The target was 6-carboxy-5,6,7,8-tetrahydropterin synthase.

Target sequence: MHWKISKEFEFCYGHRVWSQTLDAEFSLDSCLKCRHLHGHQGKILVYLEAHELKDGMVTDFKHLNWFKQFIDDVLDHKFILDLNDPLFSTLLPKIEKSELIKFDENFYLVDLTKFKDEENHIKELYEGYVIVDFVPTSENLSAWFLKIVQKKMDKLNIKVSHVEFLETPKSKSTFYA

Starting minibinder sequence: MTLDEIMKKYPNHVLVSMQMTKEYARYILYEKDTYDGTTVIVIFDKKGKVKKIIIKKAGDEDN

Computed backbone of the complex, before any changes:
């Protein structure tokens, strides 16, 4: 006895899934393709719910404008890199943990104040990364997106049901509040 | 006004983007909390003078 509404958000990103195999006998992760640097046009669906309507609505969709802005400004056209990826220092050369700034949404960006004298293409490389502290599988990304949306929606007393993340048109991960 | 002076006015902001061309320099500063935070965009002309400061609040865009 409740209503759900959803809004869709698209972005392009790069990643690699470098995960360690816990049991090589049963693992399909021996496929080299997931461990390559590669990218997707990802799609996020955020589901909000209510047991009662306000002015005939679950909520105003404008309360998700912040999340569209976050996707467009922070994630779109970025490479999502795990801080613990064995290739971290190869992909972000000369970056120490002290040059990373952690955001409240549990990601890191490179603090560029220390790199003002670098060549422009190096600075462009650094700003093209979003750094996380988990293997950026579709499952972990879906959970991360839910936590981000839930934190903001809780402050607005808007109930989040779940998030769906489509890494490809045929591949979906779902994480429930 | 210099970038350093602007950054002093925004002590909770982090410099996350620098774009330099022959015509301008653009700097983007984020607050660490993107939920309630602002984005400050500073554009300098080719003479190094501040041309424009844009303060973008979370959720203000309607696209």
């Amino acid at each position: 006895m409740h209503w759900k509404i959803s809004k869709e958000f698209e972005f392009c990103y790069g990643h690699r899934v470098w995960s360690q195999t816990l049991d090589a006998e049963f693992s399909l992760d021996s496929c080299l393709k997931c461990r390559h640097l590669h990218g997707h046009q990802g799609k996020i669906l955020v589901y909000l719910e209510a047991h009662e309507l306000k002015d005939g609505m679950v909520t105003d969709f404008k309360h998700l404008n912040w999340f569209k802005q976050f996707i467009d400004d922070v994630l779109d056209h970025k490479f999502i890199l795990d801080l613990n990826d064995p290739l971290f220092s190869t992909l972000l050369p000369k970056i120490e943990k002290s040059e990373l700034i952690k955001f409240d949404e549990n990601f890191y960006l490179v603090d560029l104040t220390k790199f003002k004298d670098e060549e422009n293409h190096i600075k462009e490389l650094y700003e093209g990364y979003v750094i996380v502290d988990f293997v950026p599988t579709s499952e972990n990304l879906s959970a991360w997106f839910l936590k981000i949306v839930q934190k903001k929606m809780d402050k607005l007393n808007i109930k989040v049901s779940h998030v769906e993340f489509l890494e490809t048109p045929k591949s979906k991960s779902t994480f429930y509040a | 006004m210099t970038l350093d002076e602007i950054m002093k006015k925004y002590p909770n902001h982090v410099l996350v983007s620098m774009q330099m061309t022959k015509e301008y320099a653009r700097y983007i500063l984020y607050e660490k909390d993107t939920y309630d935070g602002t984005t400050v965009i500073v554009i300098f002309d080719k003479k190094g003078k501040v041309k424009k400061i844009i303060i973008k609040k979370a959720g203000d865009e309607d696209n």

All structures and binding effects described here were predicted, and none were measured.

The first mutant carried S17W in the binder's first strand, where Ser17 had hydrogen-bonded to target Glu127. It was predicted to bind about as avidly as its parent, the starting design, and was not kept. Trp17 lay against Glu127, suggesting that packing could stand in for the hydrogen bond.

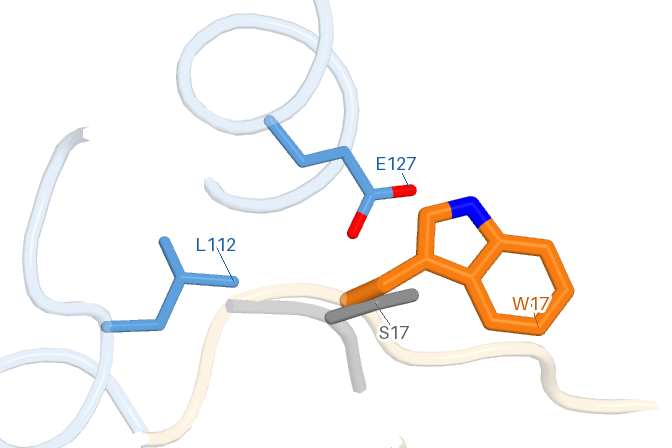
S17W is shown with the old side chain in gray, the new one in orange, and target Leu112 and Glu127 in blue. Throughout, dashed lines are the polar contacts of just the one model drawn; only those that persist from model to model count as bonds in the text.

D33G removed a binder loop carboxylate that had sat close to the like charges of target Asp104 and Glu105. Owing to this mutation, the modelled complex strengthened greatly, and the mutant became the parent. Gly33 formed a backbone-to-backbone hydrogen bond with Asp104, while binder Tyr35 gained contacts with target Gln69 and Asp73. Relief of repulsion, perhaps aided by glycine's flexibility, probably let the loop settle against the target.

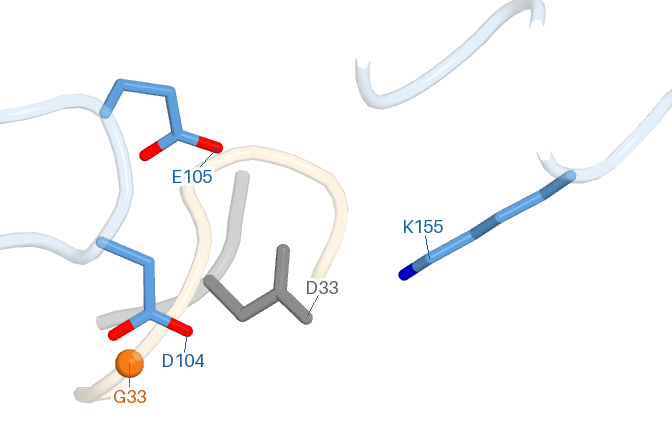
D33G is shown with target Asp104, Glu105 and Lys155.

E31Q and T39I were made together in the binder's second and third strands. Glu31 had grazed target Phe103, and Thr39 had no consistent partner. The pair gave a stronger predicted binder, and both were carried forward. Gln31 still grazed Phe103 and Ile39 just reached target Asp73. Binder Asp36 gained bonds to target Trp66, Glu105 and Lys155, although binder Lys56 lost its salt bridge to Asp73. Shedding another negative charge may have helped, but this mutant did not separate the two mutations.

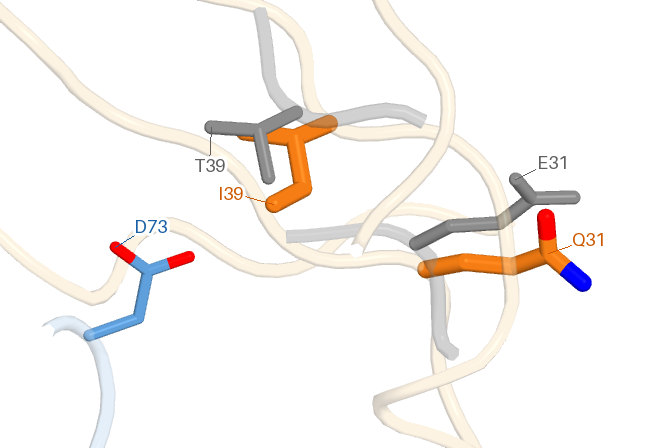
E31Q and T39I are shown with target Asp73.

V16Y enlarged a first-strand residue that had rested against target Leu109. The mutant was expected to bind far less avidly than the parent. Tyr16 kept that contact and added hydrogen bonds to target Lys78 and the backbone of Glu127. These contacts did not explain the decline, though the ring may have been too bulky for the site.

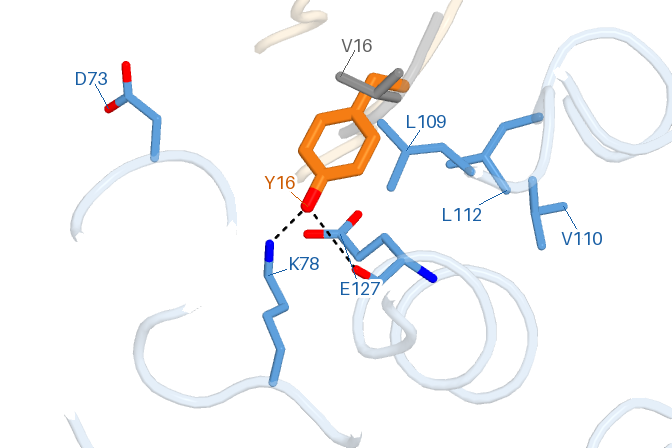
V16Y is shown with target Lys78, Leu109, Glu127 and their neighbours.

D36Y replaced a loop aspartate that had formed salt bridges with target Lys152 and Lys155 and hydrogen bonds with Trp66 and Glu105. The computed complex remained about as stable, and the parent was retained. Tyr36 packed against Trp66 and Glu105 and hydrogen-bonded to the Trp66 backbone, which plausibly offset the lost charge pairs.

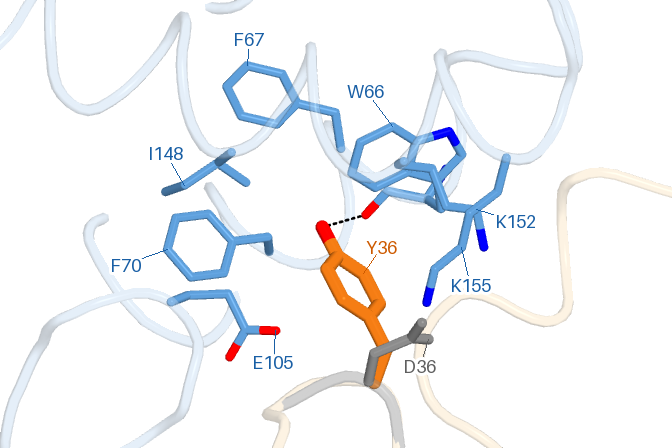
D36Y is shown with target residues including Trp66, Glu105, Lys152 and Lys155.

Y35R altered the adjacent loop position. Binder Tyr35 had lain against target Trp66, Phe70, Asp73 and Val74, with hydrogen bonds to Asp73 and the Gln69 backbone. Swapping in arginine left a much weaker predicted binder. Arg35 formed a salt bridge with Asp73 but sat among target Phe70, Val74, Phe103 and Phe107, and binder Asp36 lost its hold on Trp66. Placing a charge in this hydrophobic pocket probably cost more than the salt bridge returned.

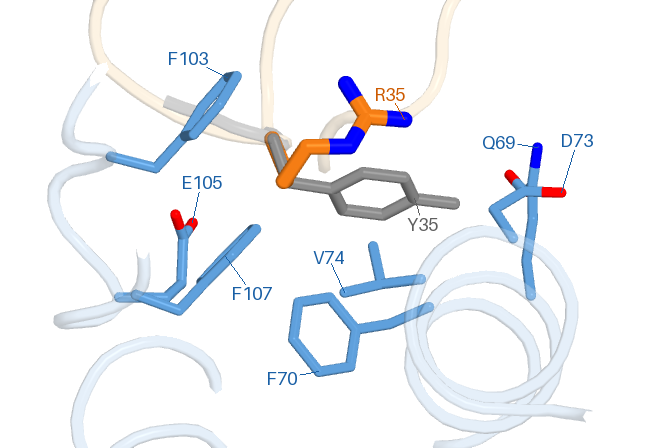
Y35R is shown with target residues including Phe70, Asp73, Val74, Phe103 and Phe107.

T34H changed the loop threonine that had hydrogen-bonded to target Glu105. This mutant was predicted to bind much less avidly than the parent. His34 bonded to target Asp104 instead, and binder Asp36 lost its hydrogen bonds to target Trp66 and Glu105. The change of partner appeared to unsettle the neighbouring part of the loop.

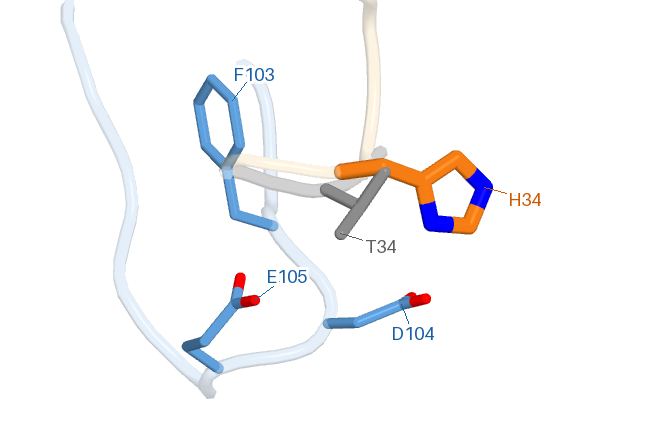
T34H is shown with target Phe103, Asp104 and Glu105.

Y35F removed the hydroxyl from binder Tyr35, whose side chain had bonded to target Gln69 and Asp73. As a result, the modelled complex weakened. Phe35 still packed against target Phe70, Asp73 and Val74, but both side-chain hydrogen bonds disappeared, as did the contacts of binder Asp36 with target Trp66. The hydroxyl may have held the ring in a position that suited the rest of the loop.

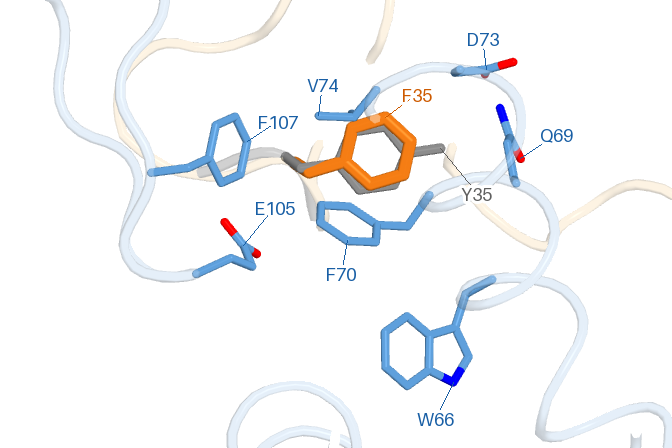
Y35F is shown with target residues including Trp66, Gln69, Phe70 and Asp73.

S17M put a flexible, nonpolar side chain in place of the serine bonded to target Glu127. The swap left a binder of about equal predicted affinity and was not adopted. Met17 only brushed target Lys78, Leu112 and Glu127, again suggesting that the serine's hydrogen bond was dispensable.

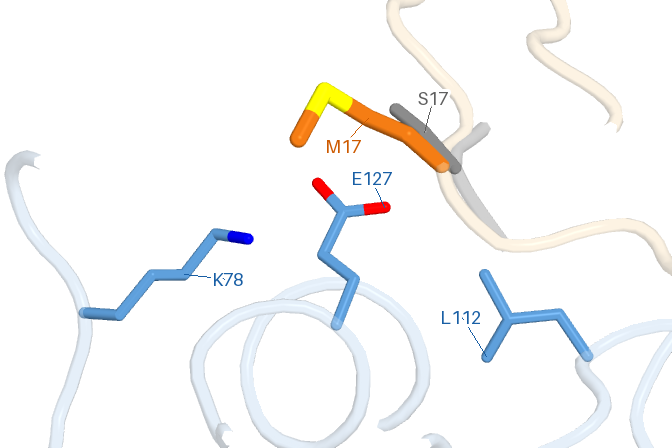
S17M is shown with target Lys78, Leu112 and Glu127.

Y35L substituted an aliphatic side chain for the ring that had contacted target Trp66, Phe70, Asp73 and Val74. The mutant was expected to bind about as avidly as the parent, which was retained. Leu35 packed against target Phe70, Phe103, Glu105 and Phe107, and binder Val14 and Val16 gained contacts. Leucine apparently found a different hydrophobic fit that, unlike phenylalanine's, compensated for the missing hydrogen bonds.

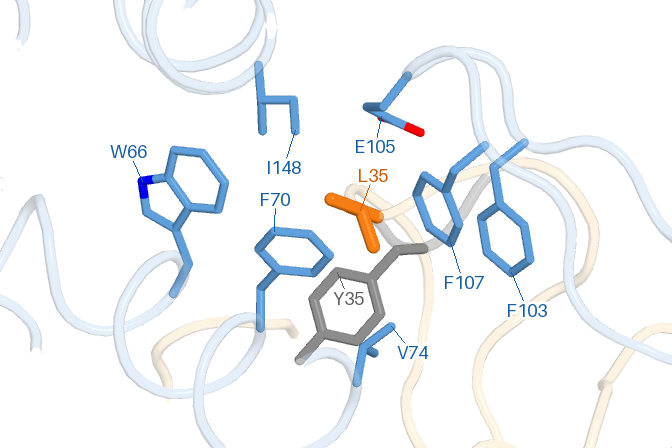
Y35L is shown with target residues including Phe70, Phe103, Glu105 and Phe107.

Y35W enlarged the same ring and was combined with E61S, at a loop glutamate near the binder's C-terminus that had skimmed target Asn65 and Gln69. With both mutations, the computed complex weakened. Trp35 lay against target Gln69, Phe70, Asp73 and Val74 without tyrosine's side-chain hydrogen bonds, Ser61 made no lasting contact, and binder Asp36 parted from target Trp66. The resemblance to Y35F suggested a poorly seated ring, although E61S could have contributed.

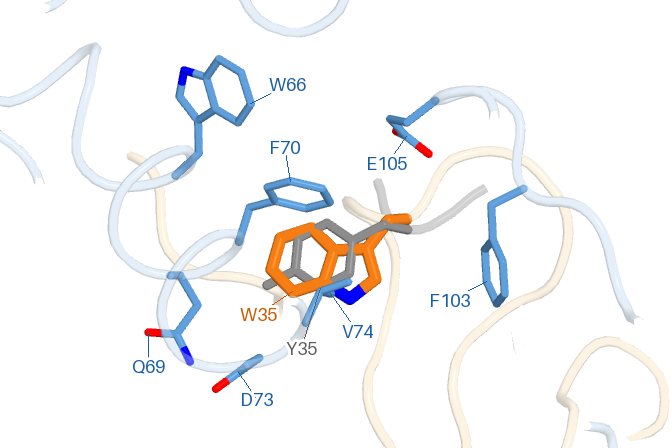
Y35W is shown with target residues including Trp66, Gln69, Phe70, Asp73 and Val74.

S17V introduced a beta-branched residue where serine had bonded to target Glu127. Swapping it in produced a weaker predicted binder. Val17 contacted target Asp73, and the backbone hydrogen bond between binder Leu15 and target Leu112 was lost. Because tryptophan and methionine had been tolerated, a shift of the strand was a likelier cause than size or loss of the hydroxyl.

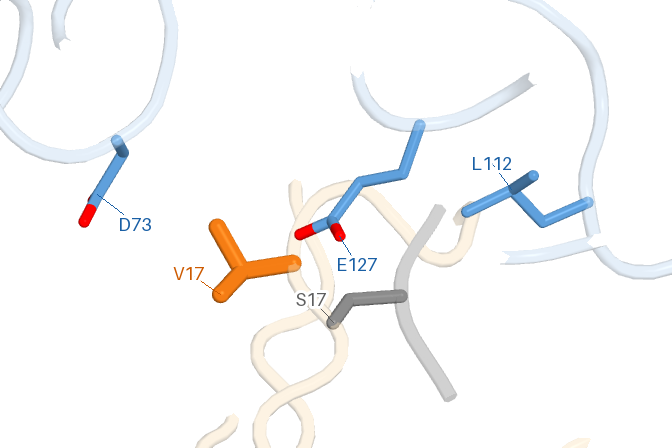
S17V is shown with target Asp73, Leu112 and Glu127.

T34V exchanged the threonine hydroxyl, which had bonded to target Glu105, for a methyl group. The mutant was predicted to bind less avidly than the parent. Val34 made only glancing contact with target Phe103, Asp104 and Glu105, and binder Asp36 lost its bonds to target Trp66 and Glu105. Since valine nearly matches threonine in shape, the hydroxyl probably helped to anchor the loop.

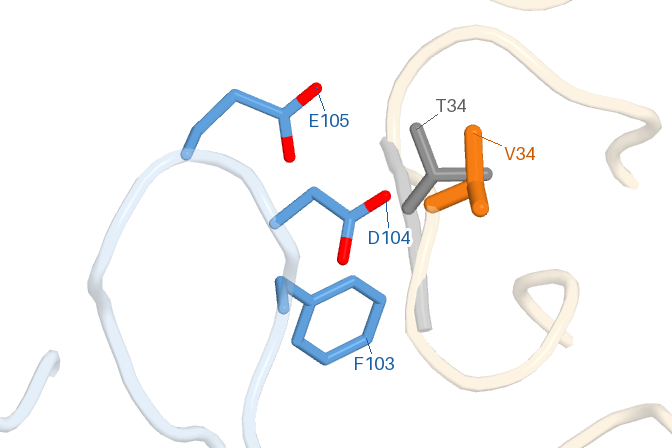
T34V is shown with target Phe103, Asp104 and Glu105.

Y30I shortened a second-strand residue that had packed against target Phe103 and Leu109 and hydrogen-bonded to the backbone of Asp73. Owing to this mutation, the modelled complex weakened sharply. Ile30 reached only Phe103, and binder Thr34 and Tyr35 lost their respective hydrogen bonds to target Glu105 and Gln69. Tyr30 seemed both to span its own site and to position the loop that followed.

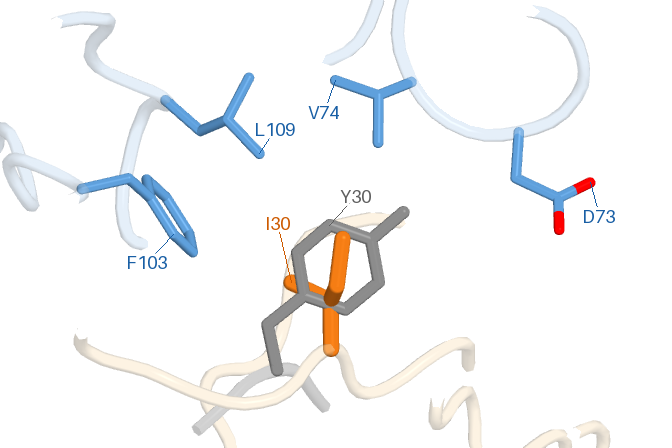
Y30I is shown with target Asp73, Val74, Phe103 and Leu109.

Y35A removed the ring from the pocket around target Phe70, while A58I, in the same mutant, enlarged a loop residue that had lightly touched target Trp66. Together they left a far weaker predicted binder. Ala35 packed only against target Phe70 and Phe107, Ile58 made marginal contacts, and binder Asp36 again lost Trp66. An underfilled pocket was a plausible cause, but neither mutation was tested alone.

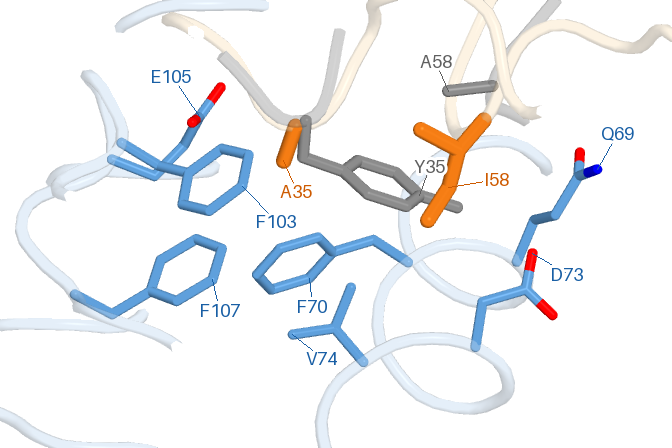
Y35A and A58I are shown with target residues including Gln69, Phe70, Asp73 and Phe107.

L15V trimmed a first-strand residue that had met target Leu112 through both packing and a backbone hydrogen bond. The mutant was expected to bind about as avidly as the parent and was not kept. Val15 preserved the packing but not the hydrogen bond. New contacts from binder Val14 to target Phe103, and from binder Val16 to target Val74 and Lys78, may have made up the difference.

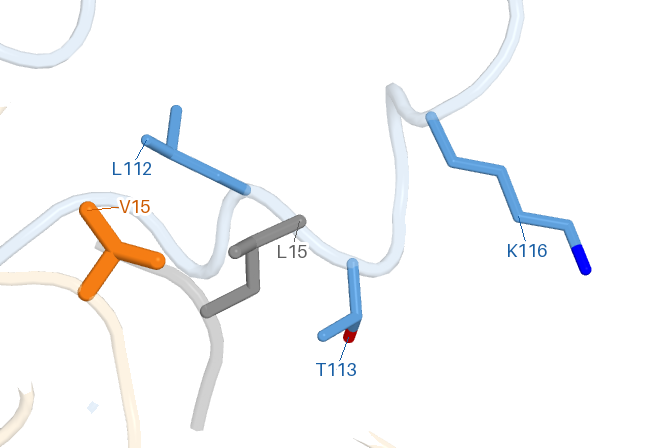
L15V is shown with target Leu112, Thr113 and Lys116.

Q31E and T34V together restored a charge where binder Gln31 had grazed target Phe103 and removed the hydroxyl bonded to target Glu105. With this pair, the computed complex weakened greatly. Glu31 and Val34 hardly engaged the target, and binder Tyr35 and Asp36 both lost contact with target Trp66. The decline exceeded that of T34V alone, suggesting that a negative charge at position 31 was unfavourable, perhaps because of the target's acidic loop.

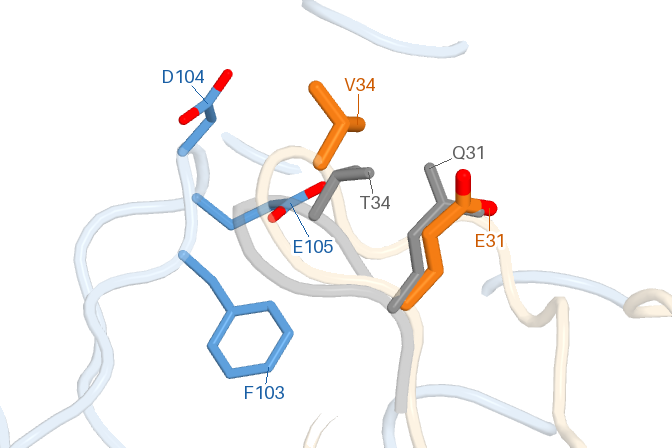
Q31E and T34V are shown with target Phe103, Asp104 and Glu105.

A25D added a carboxylate to the second strand, where binder Ala25 had made no persistent target contact. The swap yielded a stronger predicted binder and was kept. Asp25 likewise had no regular partner, but binder Met18 gained packing against target Phe115, and binder Met20 against target Asn120. The effect was presumably indirect, and the contacts did not establish how it arose.

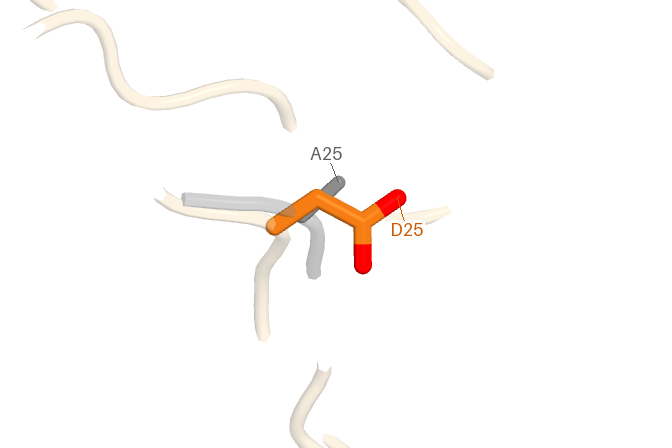
A25D is shown with no target residue close enough to be drawn.

The best design overall combined A25D, E31Q, D33G and T39I. It was predicted to bind far more strongly than the starting design, and its interface was modelled with confidence.

Final sequence: MTLDEIMKKYPNHVLVSMQMTKEYDRYILYQKGTYDGTIVIVIFDKKGKVKKIIIKKAGDEDN

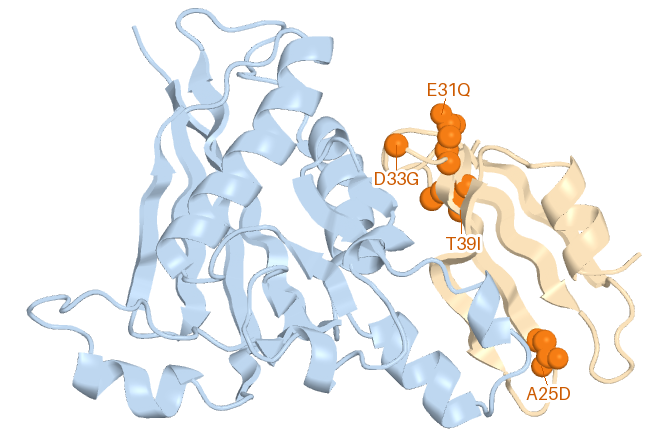
The final complex is shown with the target in pale blue, the binder in pale orange, and side chains that differ from the start as orange spheres.

Taken together, the predictions favoured a binder anchored by Tyr30 and the loop at positions 33 to 36. Tyrosine at 30 linked target Phe103 and Leu109 to the Asp73 backbone, while glycine at 33 and threonine at 34 suited target Asp104 and Glu105. Binder position 35 did best with tyrosine or leucine in the pocket around target Phe70. Position 36 accepted either aspartate, paired with target Lys152 and Lys155, or tyrosine, and both contacted target Trp66.

The binder's first strand supplied a second contact surface, with a compact valine at 16 against target Leu109, leucine or valine at 15 against target Leu112, and methionines at 18 and 20 that were never varied. Aspartate was preferred to alanine at 25, outside the direct contacts. The predictions disfavoured acidic residues at 33 and probably 31, tyrosine at 16, valine at 17, isoleucine at 30, and histidine or valine at 34. At 35 they disfavoured arginine and phenylalanine, and probably tryptophan and alanine, which were seen only in double mutants.